# Designing a minibinder against thiamine diphosphokinase

How does a small protein cover a surface that is both greasy and charged? Nonpolar side chains benefit from leaving water, while charged ones pay for burial unless they find a partner. Our site, on thiamine diphosphokinase from a Bacteroidota bacterium, mixes the two: prolines, valines and a tryptophan lie among glutamates and aspartates.

Target sequence: MSSHHYVKEGQEPALIIANGEMCSYDLLVSIMEWCPFVVVLDGAYARVVNLQITADVVIGDFDSIEGLPQNLTTQFIHIADQETTDLEKALAFLINKGYSDINIVWATGKRLDHTLNNFAIMGKYPEHKIVIYDDHSKAFVLPKSFSKIYNAGDEISLIPINQADGITTSNLMYKLNNEKLEYGNRSGTSNQVIVTGDVTIRYTSGVLALIESID

Starting design, 92 residues long: MSKEELARRAIEAVARGASVEEVIEILAELRDSDDPLLREAYEVAREALESVGDGLRFRELYKALRAIAEEYPDNEYIQILFDVLRERARRR

Folding the sequences together gives this model.
């Protein structure tokens, strides 16, 4: 039993606190409660310190945090690569350490280019559980066969990254039956659950994200 | 009760907001065990729960039990307790 009774890295959920707009404190705490390993992007570090949150890792430019309190248990990792964003670096770091359940906050709301790229990055790792939260939404990539219980009237959106084929849904107002969605060509936004119960979504190829609206 | 079932009861009580005293009571049969490894696991788990304190914040408990599981690699029950905690975090 090679892994039985053996502590392994990356088996807990992780949280990335990114560089975008802060969510409500209540949302942050509710997510962080279940994510023991916390990674903070350099641009968020001052705000995280002000909230008295202890990071396990800070990733980014080591010089930009000069003069801020540094916890003895926090690891600071400088990555100089100019071809990837800080969020991409943090995701790669966690995946390399064996994390497969990764939650992200503060990834939306400021610069539009960052928000768009942060969303698209989820499609780079479709076999990992990567979830982006803000005060309005919860976004994640769907497996090829998905089922979840929703309440009647719940608003969900299907967003391809950048296309998804063979989409078949049940219990949604705007039904898809072996159809394609393609970013910029056909929108799956603002769909609605018809009756309280299972919503099912299957697709045959591509990458399809689900956005649950929580506002 | 099996070791895994007892661990699951304790961790589920944590997840539902049980007090330190309630969780310790769930684990109390370990205290009186004839097996010195089970008695050791009880004392170590109790100390971890008490150090985290009321509210039993999951993130803090996870870190405490991880450190303990690393310190006691040969105590099977401590390993089971941490494995159950880890599995619960993944299902949240």
């Amino acid at each position: 039993m090679s892994s039985h009774h053996y502590v392994k890295e990356g088996q807990e959920p992780a949280l990335i606190i990114a560089n975008g707009e802060m969510c409500s404190y209540d949302l942050l705490v509710s997510i962080m409660e279940w994510c023991p390993f916390v990674v903070v992007l350099d641009g968020a570090y001052a705000r995280v310190v002000n909230l008295q949150i202890t990071a396990d890792v800070v990733i980014g430019d080591f010089d930009s945090i000069e003069g801020l309190p540094q916890n003895l248990t926090t690891q600071f990792i400088h990555i100089a690569d100019q071809e990837t964003t800080d969020l991409e670096k943090a995701l790669a770091f966690l995946i390399n350490k064996g994390y497969s359940d990764i939650n992200i906050v503060w990834a939306t709301g400021k610069r539009l280019d960052h928000t768009l790229n942060n969303f698209a990055i989820m499609g780079k790792y479709p076999e990992h559980k990567i979830v982006i939260y803000d005060d309005h939404s919860k976004a994640f990539v769907l497996p090829k066969s998905f089922s979840k219980i929703y309440n009647a009237g719940d608003e969900i959106s299907l967003i391809p990254i950048n296309q998804a084929d063979g989409i078949t849904t049940s219990n949604l107002m705007y039904k898809l039956n072996n159809e394609k969605l393609e970013y910029g060509n056909r929108s799956g936004t603002s769909n609605q659950v018809i009756v309280t119960g299972d919503v099912t979504i299957r697709y045959t190829s591509g990458v399809l994200a689900l956005i649950e609206s929580i506002d | 009760m099996s070791k895994e079932e007892l661990a699951r009861r304790a961790i589920e009580a944590v997840a539902r907001g049980a007090s330190v005293e309630e969780v310790i009571e769930i684990l109390a049969e370990l205290r009186d065990s004839d097996d010195p490894l089970l008695r050791e696991a009880y004392e170590v788990a109790r100390e971890a729960l008490e150090s985290v304190g009321d509210g039993l914040r999951f993130r803090e408990l996870y870190k405490a039990l991880r450190a303990i599981a690393e310190e006691y690699p040969d105590n099977e029950y401590i390993q089971i307790l941490f494995d159950v905690l880890r599995e619960r975090a993944r299902r949240r």

The binder meets the site mainly through helices 4 and 5. Every structure and outcome here reflects a computed view of the interface, with nothing measured at the bench. In each round, a script alters the best design so far, which we call the working design, and the variant is compared with it.

## Round 1: L56D/F58Y/I80S/A89F

Q: On helix 4, binder L56 grazes target E33, and binder F58 rests on target E33 and W34. On helix 5, I80 has no steady partner, while A89 touches target P13. What's L56D/F58Y/I80S/A89F likely to do to binding?

A: Likely diminish it greatly, so we keep the starting design. No reliable bound arrangement emerges, and we cannot tell which change is responsible.

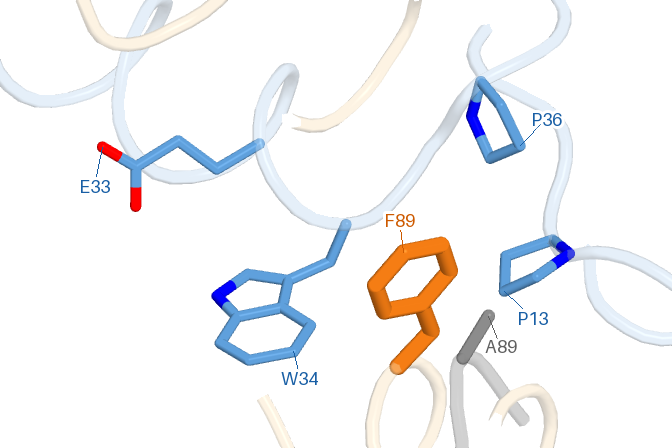
A89F near target P13, E33, W34 and P36, with the old side chain gray, the new one orange and target residues blue. The close-ups each come from a single predicted structure, whose polar contacts are dashed; the discussion ignores those that don't recur across predictions.

## Round 2: F82L/A89G

Q: In helix 5, binder F82 lies against target V7, and binder A89 against target P13. After F82L/A89G, should the binder hold the target more or less avidly?

A: Apparently neither; predicted binding looks about the same, and the changes are dropped. Binder L82 still covers target V7, while binder G89 only skims target P13 and W34. Neighboring contacts come and go, perhaps balancing out.

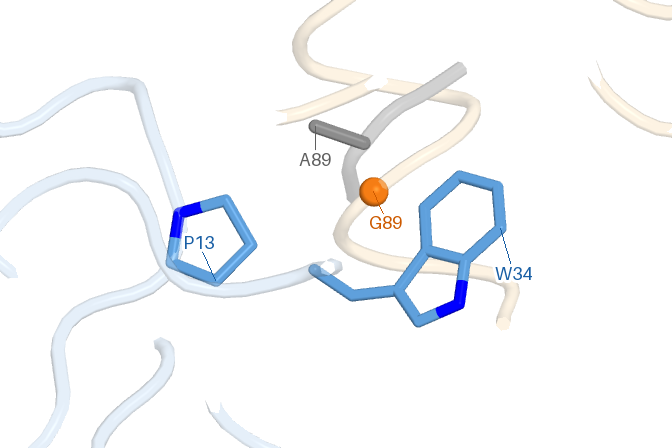
A89G beside target P13 and W34.

## Round 3: Y62F

Q: Binder Y62, in helix 4, leans on target E12 and P36 and hydrogen-bonds to that glutamate. What does Y62F do to predicted binding?

A: It strengthens it, and Y62F enters the working design. The ring keeps both neighbors without the hydrogen bond. The binder shifts, its R86 bonding to the backbone of target G10 while some contacts with target H5 and V7 lapse. Perhaps the hydroxyl costs more to pull from water than its bond repays.

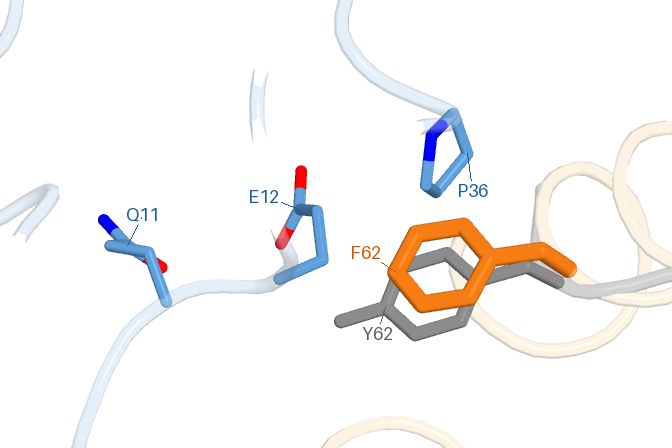
Y62F with target Q11, E12 and P36.

## Round 4: E70L

Q: Binder E70, further along helix 4, now has no lasting target contact. Do we expect the target to be bound less tightly after E70L?

A: Yes, far less tightly in the prediction, and the working design stands. The variant cannot be placed on the target with confidence, which the old contacts do not explain.

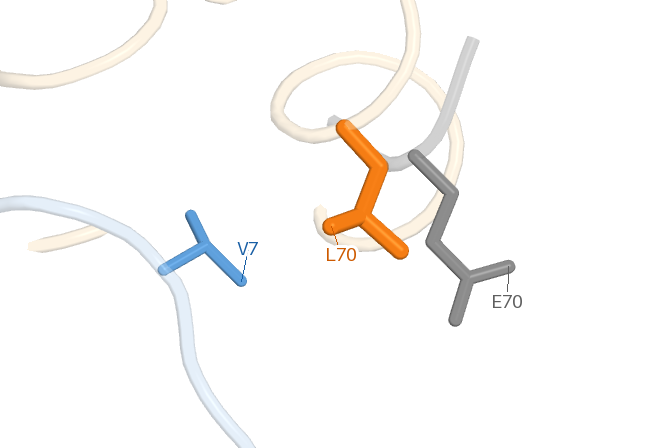
E70L near target V7.

## Round 5: I78V/A89I

Q: In helix 5, binder I78 has no steady partner, and A89 touches target P13. What's I78V/A89I likely to do to binding?

A: Likely diminish it, so neither change is kept. Binder I89 spreads over target P13, W34 and P36, but the pose moves and binder R86 loses its bond to target G10. Broader packing may not repay that rearrangement, though the two changes cannot be judged separately.

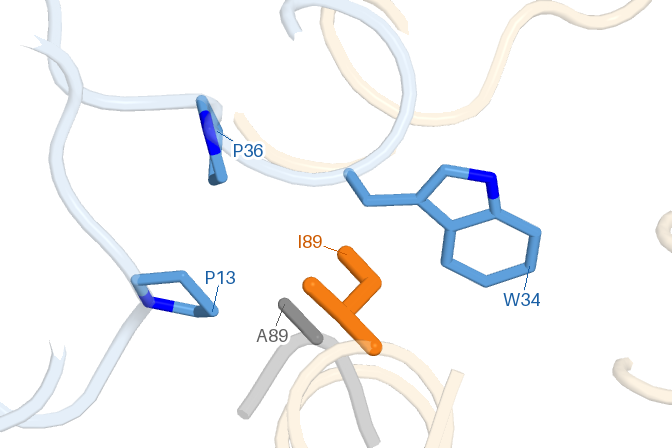
A89I with target P13, W34 and P36.

## Round 6: F58K/F62I/R88I/R90W

Q: On helix 4, binder F58 covers target E33 and W34, and binder F62 covers target E12 and P36. On helix 5, R88 meets target W34, while binder R90 touches target P13 and bonds to the backbone of target E9, G10 and Q11. After F58K/F62I/R88I/R90W, should binding be more or less avid?

A: Much less avid, the prediction suggests, and we discard the set. No dependable complex appears. Losing aromatic packing and backbone bonds together is a plausible cause.

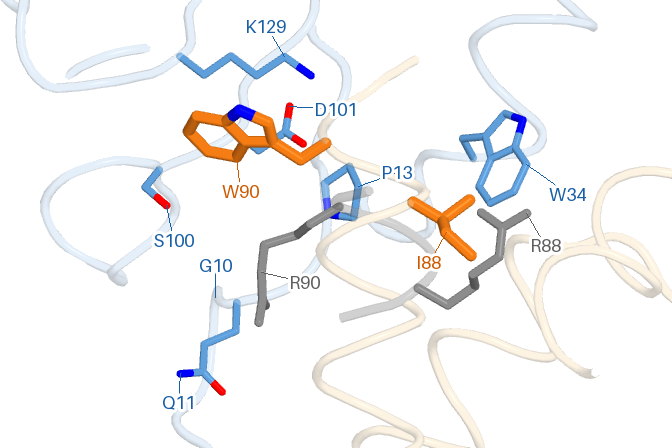
R90W and R88I among target G10, Q11, P13, W34 and D101.

## Round 7: K3P/A64E/Q79M/A89I

Q: Binder K3 in helix 1, A64 in helix 4 and Q79 in helix 5 lack steady target contacts, while binder A89 touches target P13. What does K3P/A64E/Q79M/A89I do to modelled binding?

A: It strengthens it greatly, and all four changes are carried forward. Binder M79 reaches target H5, and binder I89 covers target P13, W34 and P36. The pose shifts, bringing binder L56 onto target V29 and M32 and drawing binder F58 and R88 off target W34. Added nonpolar burial probably helps, but the credit belongs to the combination, since A89I also appears in the setback of round 5.

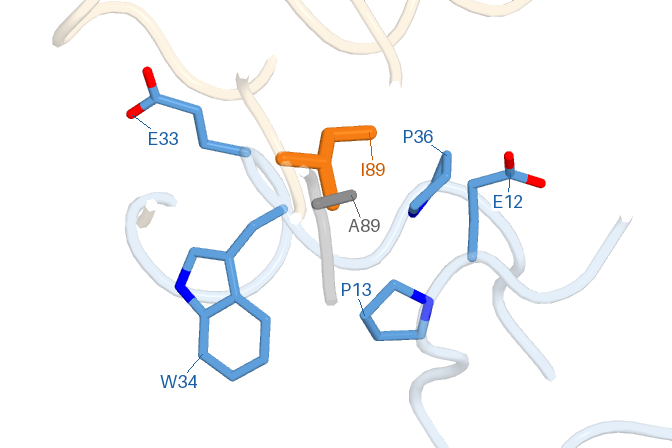
A89I amid target E12, P13, E33, W34 and P36.

## Round 8: F58Y/F62N

Q: Along helix 4, binder F58 rests on target E33, and binder F62 on target E12 and P36. Do we expect looser binding after F58Y/F62N?

A: Yes, the computed hold is much looser, so both phenylalanines stay. Binder Y58 still meets target E33, but binder N62 hardly reaches target P36, and binder R92 loses its salt bridge to target D101. The missing ring at position 62 is the likelier culprit.

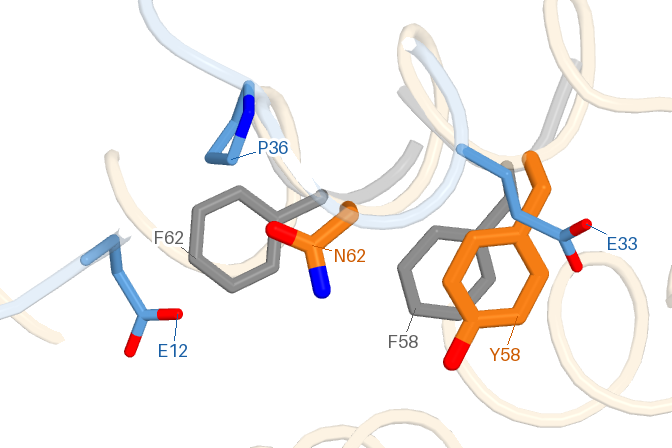
F62N and F58Y with target E12, E33 and P36.

## Round 9: S51Y/M79L/R86E/R92Y

Q: In the binder's loops, S51 brushes target E33, and binder R92 lies on target W34 and pairs with target D101. In helix 5, M79 touches target H5, while binder R86 pairs with target E12 and bonds to the backbone of target K8. What's S51Y/M79L/R86E/R92Y likely to do to binding?

A: Likely diminish it severely, and none of it is retained. The variant finds no convincing placement. Removing arginines that face acidic residues could account for this, although the other changes may contribute.

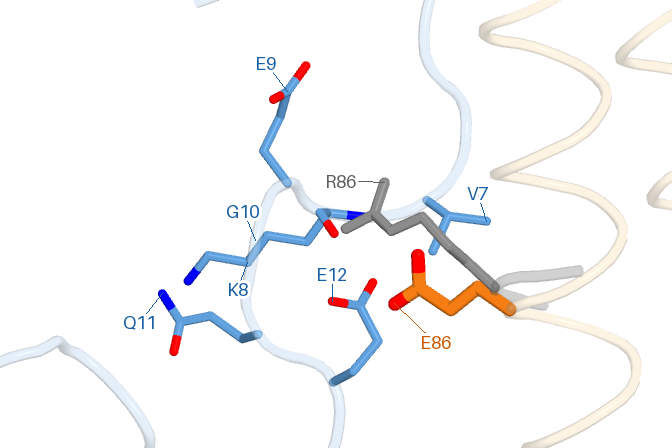
R86E, with the variant overlaid on the earlier design's pose, beside target V7 through E12.

## Round 10: E76R

Q: Binder E76, in helix 5, makes no persistent target contact. After E76R, should the binder attach more or less avidly?

A: Apparently neither; modelled binding looks much the same, and E76 stays. The arginine finds no steady partner either, which probably explains why reversing this charge matters so little.

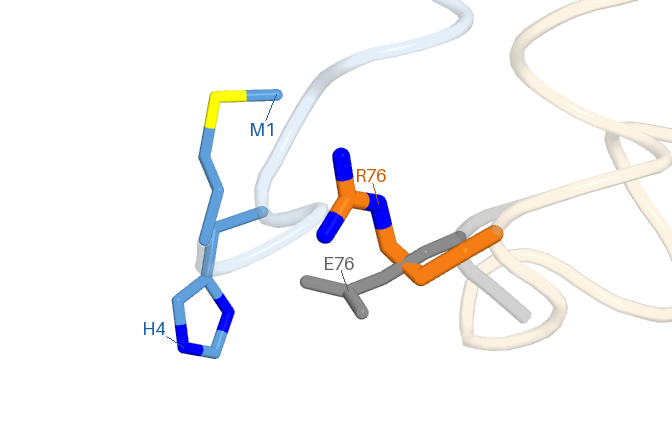
E76R with target M1 and H4.

## Round 11: R86E

Q: Binder R86, in helix 5, lies against target E12, forms a salt bridge with it and bonds to the backbone of target K8. What does R86E alone do to predicted binding?

A: It weakens it, so the arginine remains. Those contacts vanish, leaving binder E86 close to target E12. An attraction has presumably become a repulsion between carboxylates.

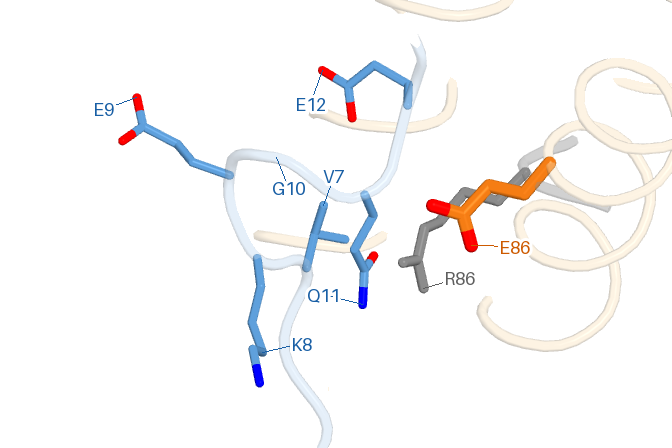
R86E beside the target stretch from V7 to E12.

## Round 12: R59W

Q: From helix 4, binder R59 lies across target M32, P36 and V38, bonds to the backbone of target P36 and T54, and pairs with target D56. Is the target expected to be held less tightly after R59W?

A: Yes, far less tightly as modelled, and the change is rejected. No trustworthy pose remains. Tryptophan is bulky and uncharged, so it probably cannot reproduce arginine's polar network.

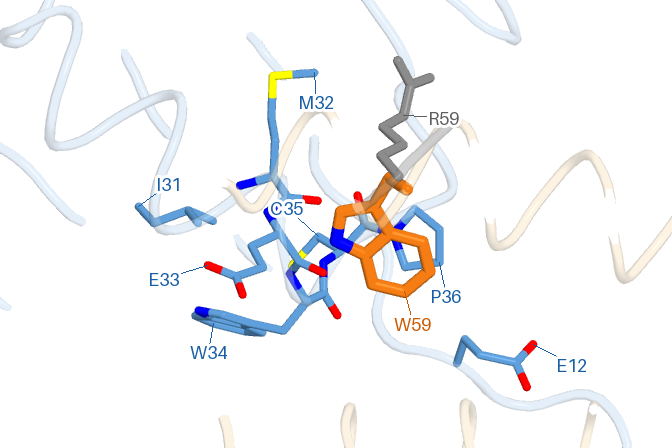
R59W, with the variant superimposed on the earlier design's pose, near target E12 and I31 through P36.

## Round 13: E4M/F62V

Q: Binder E4, in helix 1, just grazes target Y6, while binder F62, in helix 4, covers target E12 and P36. What's E4M/F62V likely to do to binding?

A: Likely diminish it sharply, so the working design stands. Binder M4 has no steady partner, V62 retains only target P36, and binder R88 loses a salt bridge to target E33. Valine seems too short to replace the ring, consistent with round 8, though neither round isolates that position.

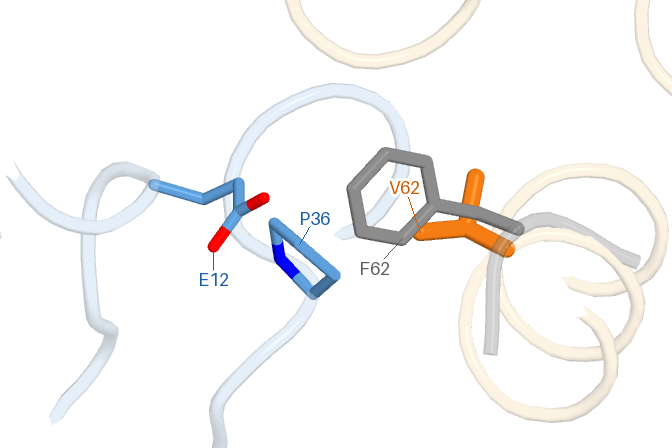
F62V with target E12 and P36.

## Round 14: V52R/L56I/K63M/M79T

Q: Binder V52 sits in a loop without a steady partner. In helix 4, L56 covers target V29 and M32, and binder K63 pairs with target D56; in helix 5, M79 touches target H5. After V52R/L56I/K63M/M79T, should binding be more or less avid?

A: Less avid, by prediction, and we set the changes aside. Binder I56 adds target Y25 and I53, and binder R52 skims target E33. However, binder M63 trades the salt bridge for contact with target P36, and binder T79 scarcely reaches target H5 and Y6. These losses may outweigh the extra packing.

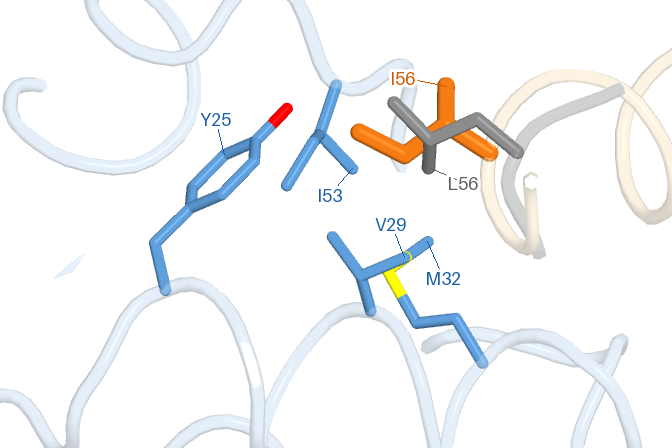
L56I among target Y25, V29, M32 and I53.

## Round 15: R59Q

Q: Binder R59, in helix 4, combines nonpolar packing with backbone bonds to target P36 and T54 and a salt bridge to target D56. What does R59Q do to computed binding?

A: It weakens it greatly, so R59 stays. Glutamine touches target P36 and bonds to the backbone of target M32 and C35, but the salt bridge is gone. Together with R59W, this suggests that arginine's reach and charge both matter.

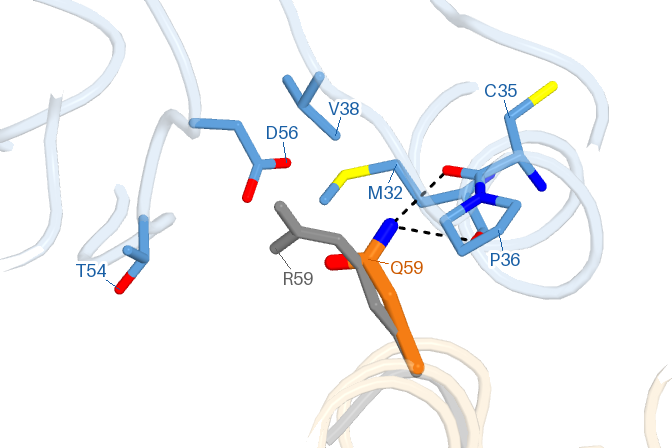
R59Q with target M32, C35, P36, V38, T54 and D56.

## Round 16: K63H

Q: Binder K63, a turn further along helix 4, also pairs with target D56. Do we expect a looser hold after K63H?

A: Yes, predicted binding is looser, and we keep the lysine. Histidine rests on target P36 and bonds to its backbone, but forms no salt bridge. Shorter and mostly neutral, it probably suits the aspartate less well, echoing the uncharged methionine of round 14.

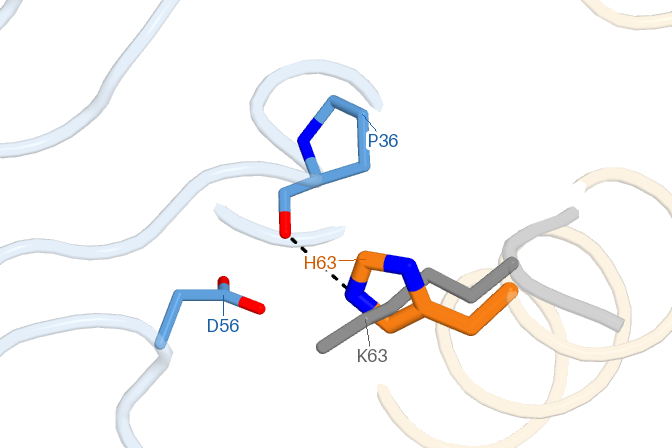
K63H with target P36 and D56.

## Round 17: E70L/I78V

Q: Neither binder E70, in helix 4, nor I78, in helix 5, steadily touches the target. What's E70L/I78V likely to do to binding?

A: Likely enhance it, and both join the working design. Binder L70 settles against target V7, a natural nonpolar pairing, while binder V78 has no steady partner. Each change features in an earlier setback, so their pairing, or the pose adopted in round 7, may make the difference.

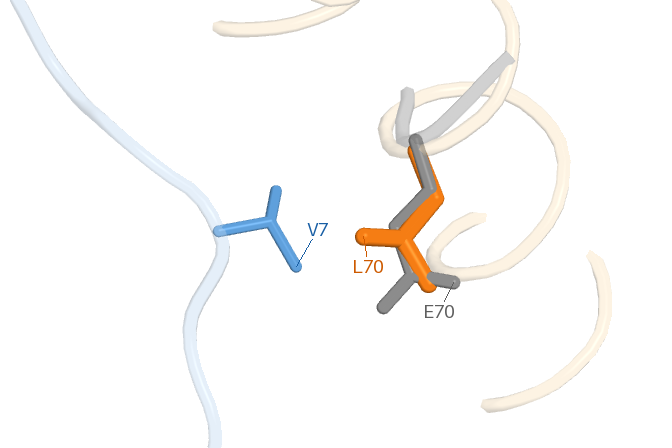
E70L alongside target V7.

## Round 18: G55T/L56Y

Q: In helix 4, binder G55 brushes target V29, M32 and E33, while binder L56 nestles against target V29, M32 and I53. Is the target expected to be bound less tightly after G55T/L56Y?

A: Yes, much less tightly in the prediction, and both changes are dropped. No credible complex forms. The larger side chains may crowd the target's helix.

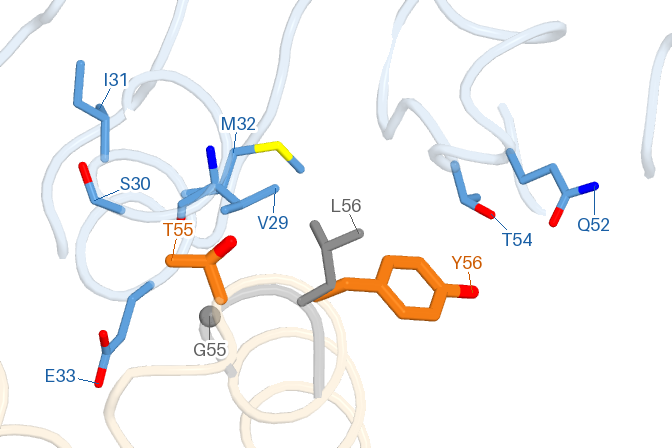
L56Y and G55T, with the variant placed on the earlier design's pose, near target V29 through E33, Q52 and T54.

## What this target wants from a binder

The best design comes from round 17 and carries K3P/Y62F/A64E/E70L/I78V/Q79M/A89I. It is predicted to bind far better than the start, with a confidently modelled interface.

Final sequence: MSPEELARRAIEAVARGASVEEVIEILAELRDSDDPLLREAYEVAREALESVGDGLRFRELFKELRAIALEYPDNEYVMILFDVLRERIRRR

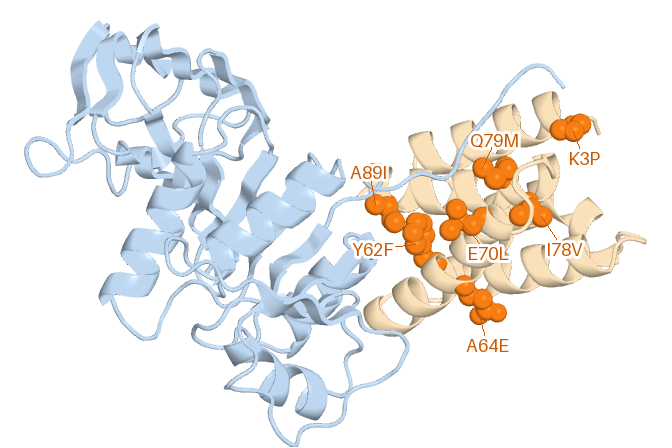
The final complex, with the target pale blue, the binder pale orange and side chains that differ from the start as orange spheres.

The predictions favor long, positive side chains facing the target's acids. Single changes support binder R59 and K63 opposite target D56, and binder R86 opposite target E12. Binder R88 and R92 pair with target E33 and D101 respectively, though neither is tested alone.

Between the charges, the predictions favor fitted nonpolar packing, most clearly phenylalanine at binder position 62, over target E12 and P36. With less direct evidence, they favor binder L56 on target V29, M32 and I53, binder M79 on target H5 through V7, and binder I89 on target P13, W34 and P36. Binder L70 and F82 cover target V7.

They discourage replacing binder R59, removing the charge at 63, placing an acid at 86 and, less certainly, shrinking 62 or enlarging 55 and 56 together. Binder L70 and I89 appear in both gains and setbacks, so judge such packing changes together with the rest of the design.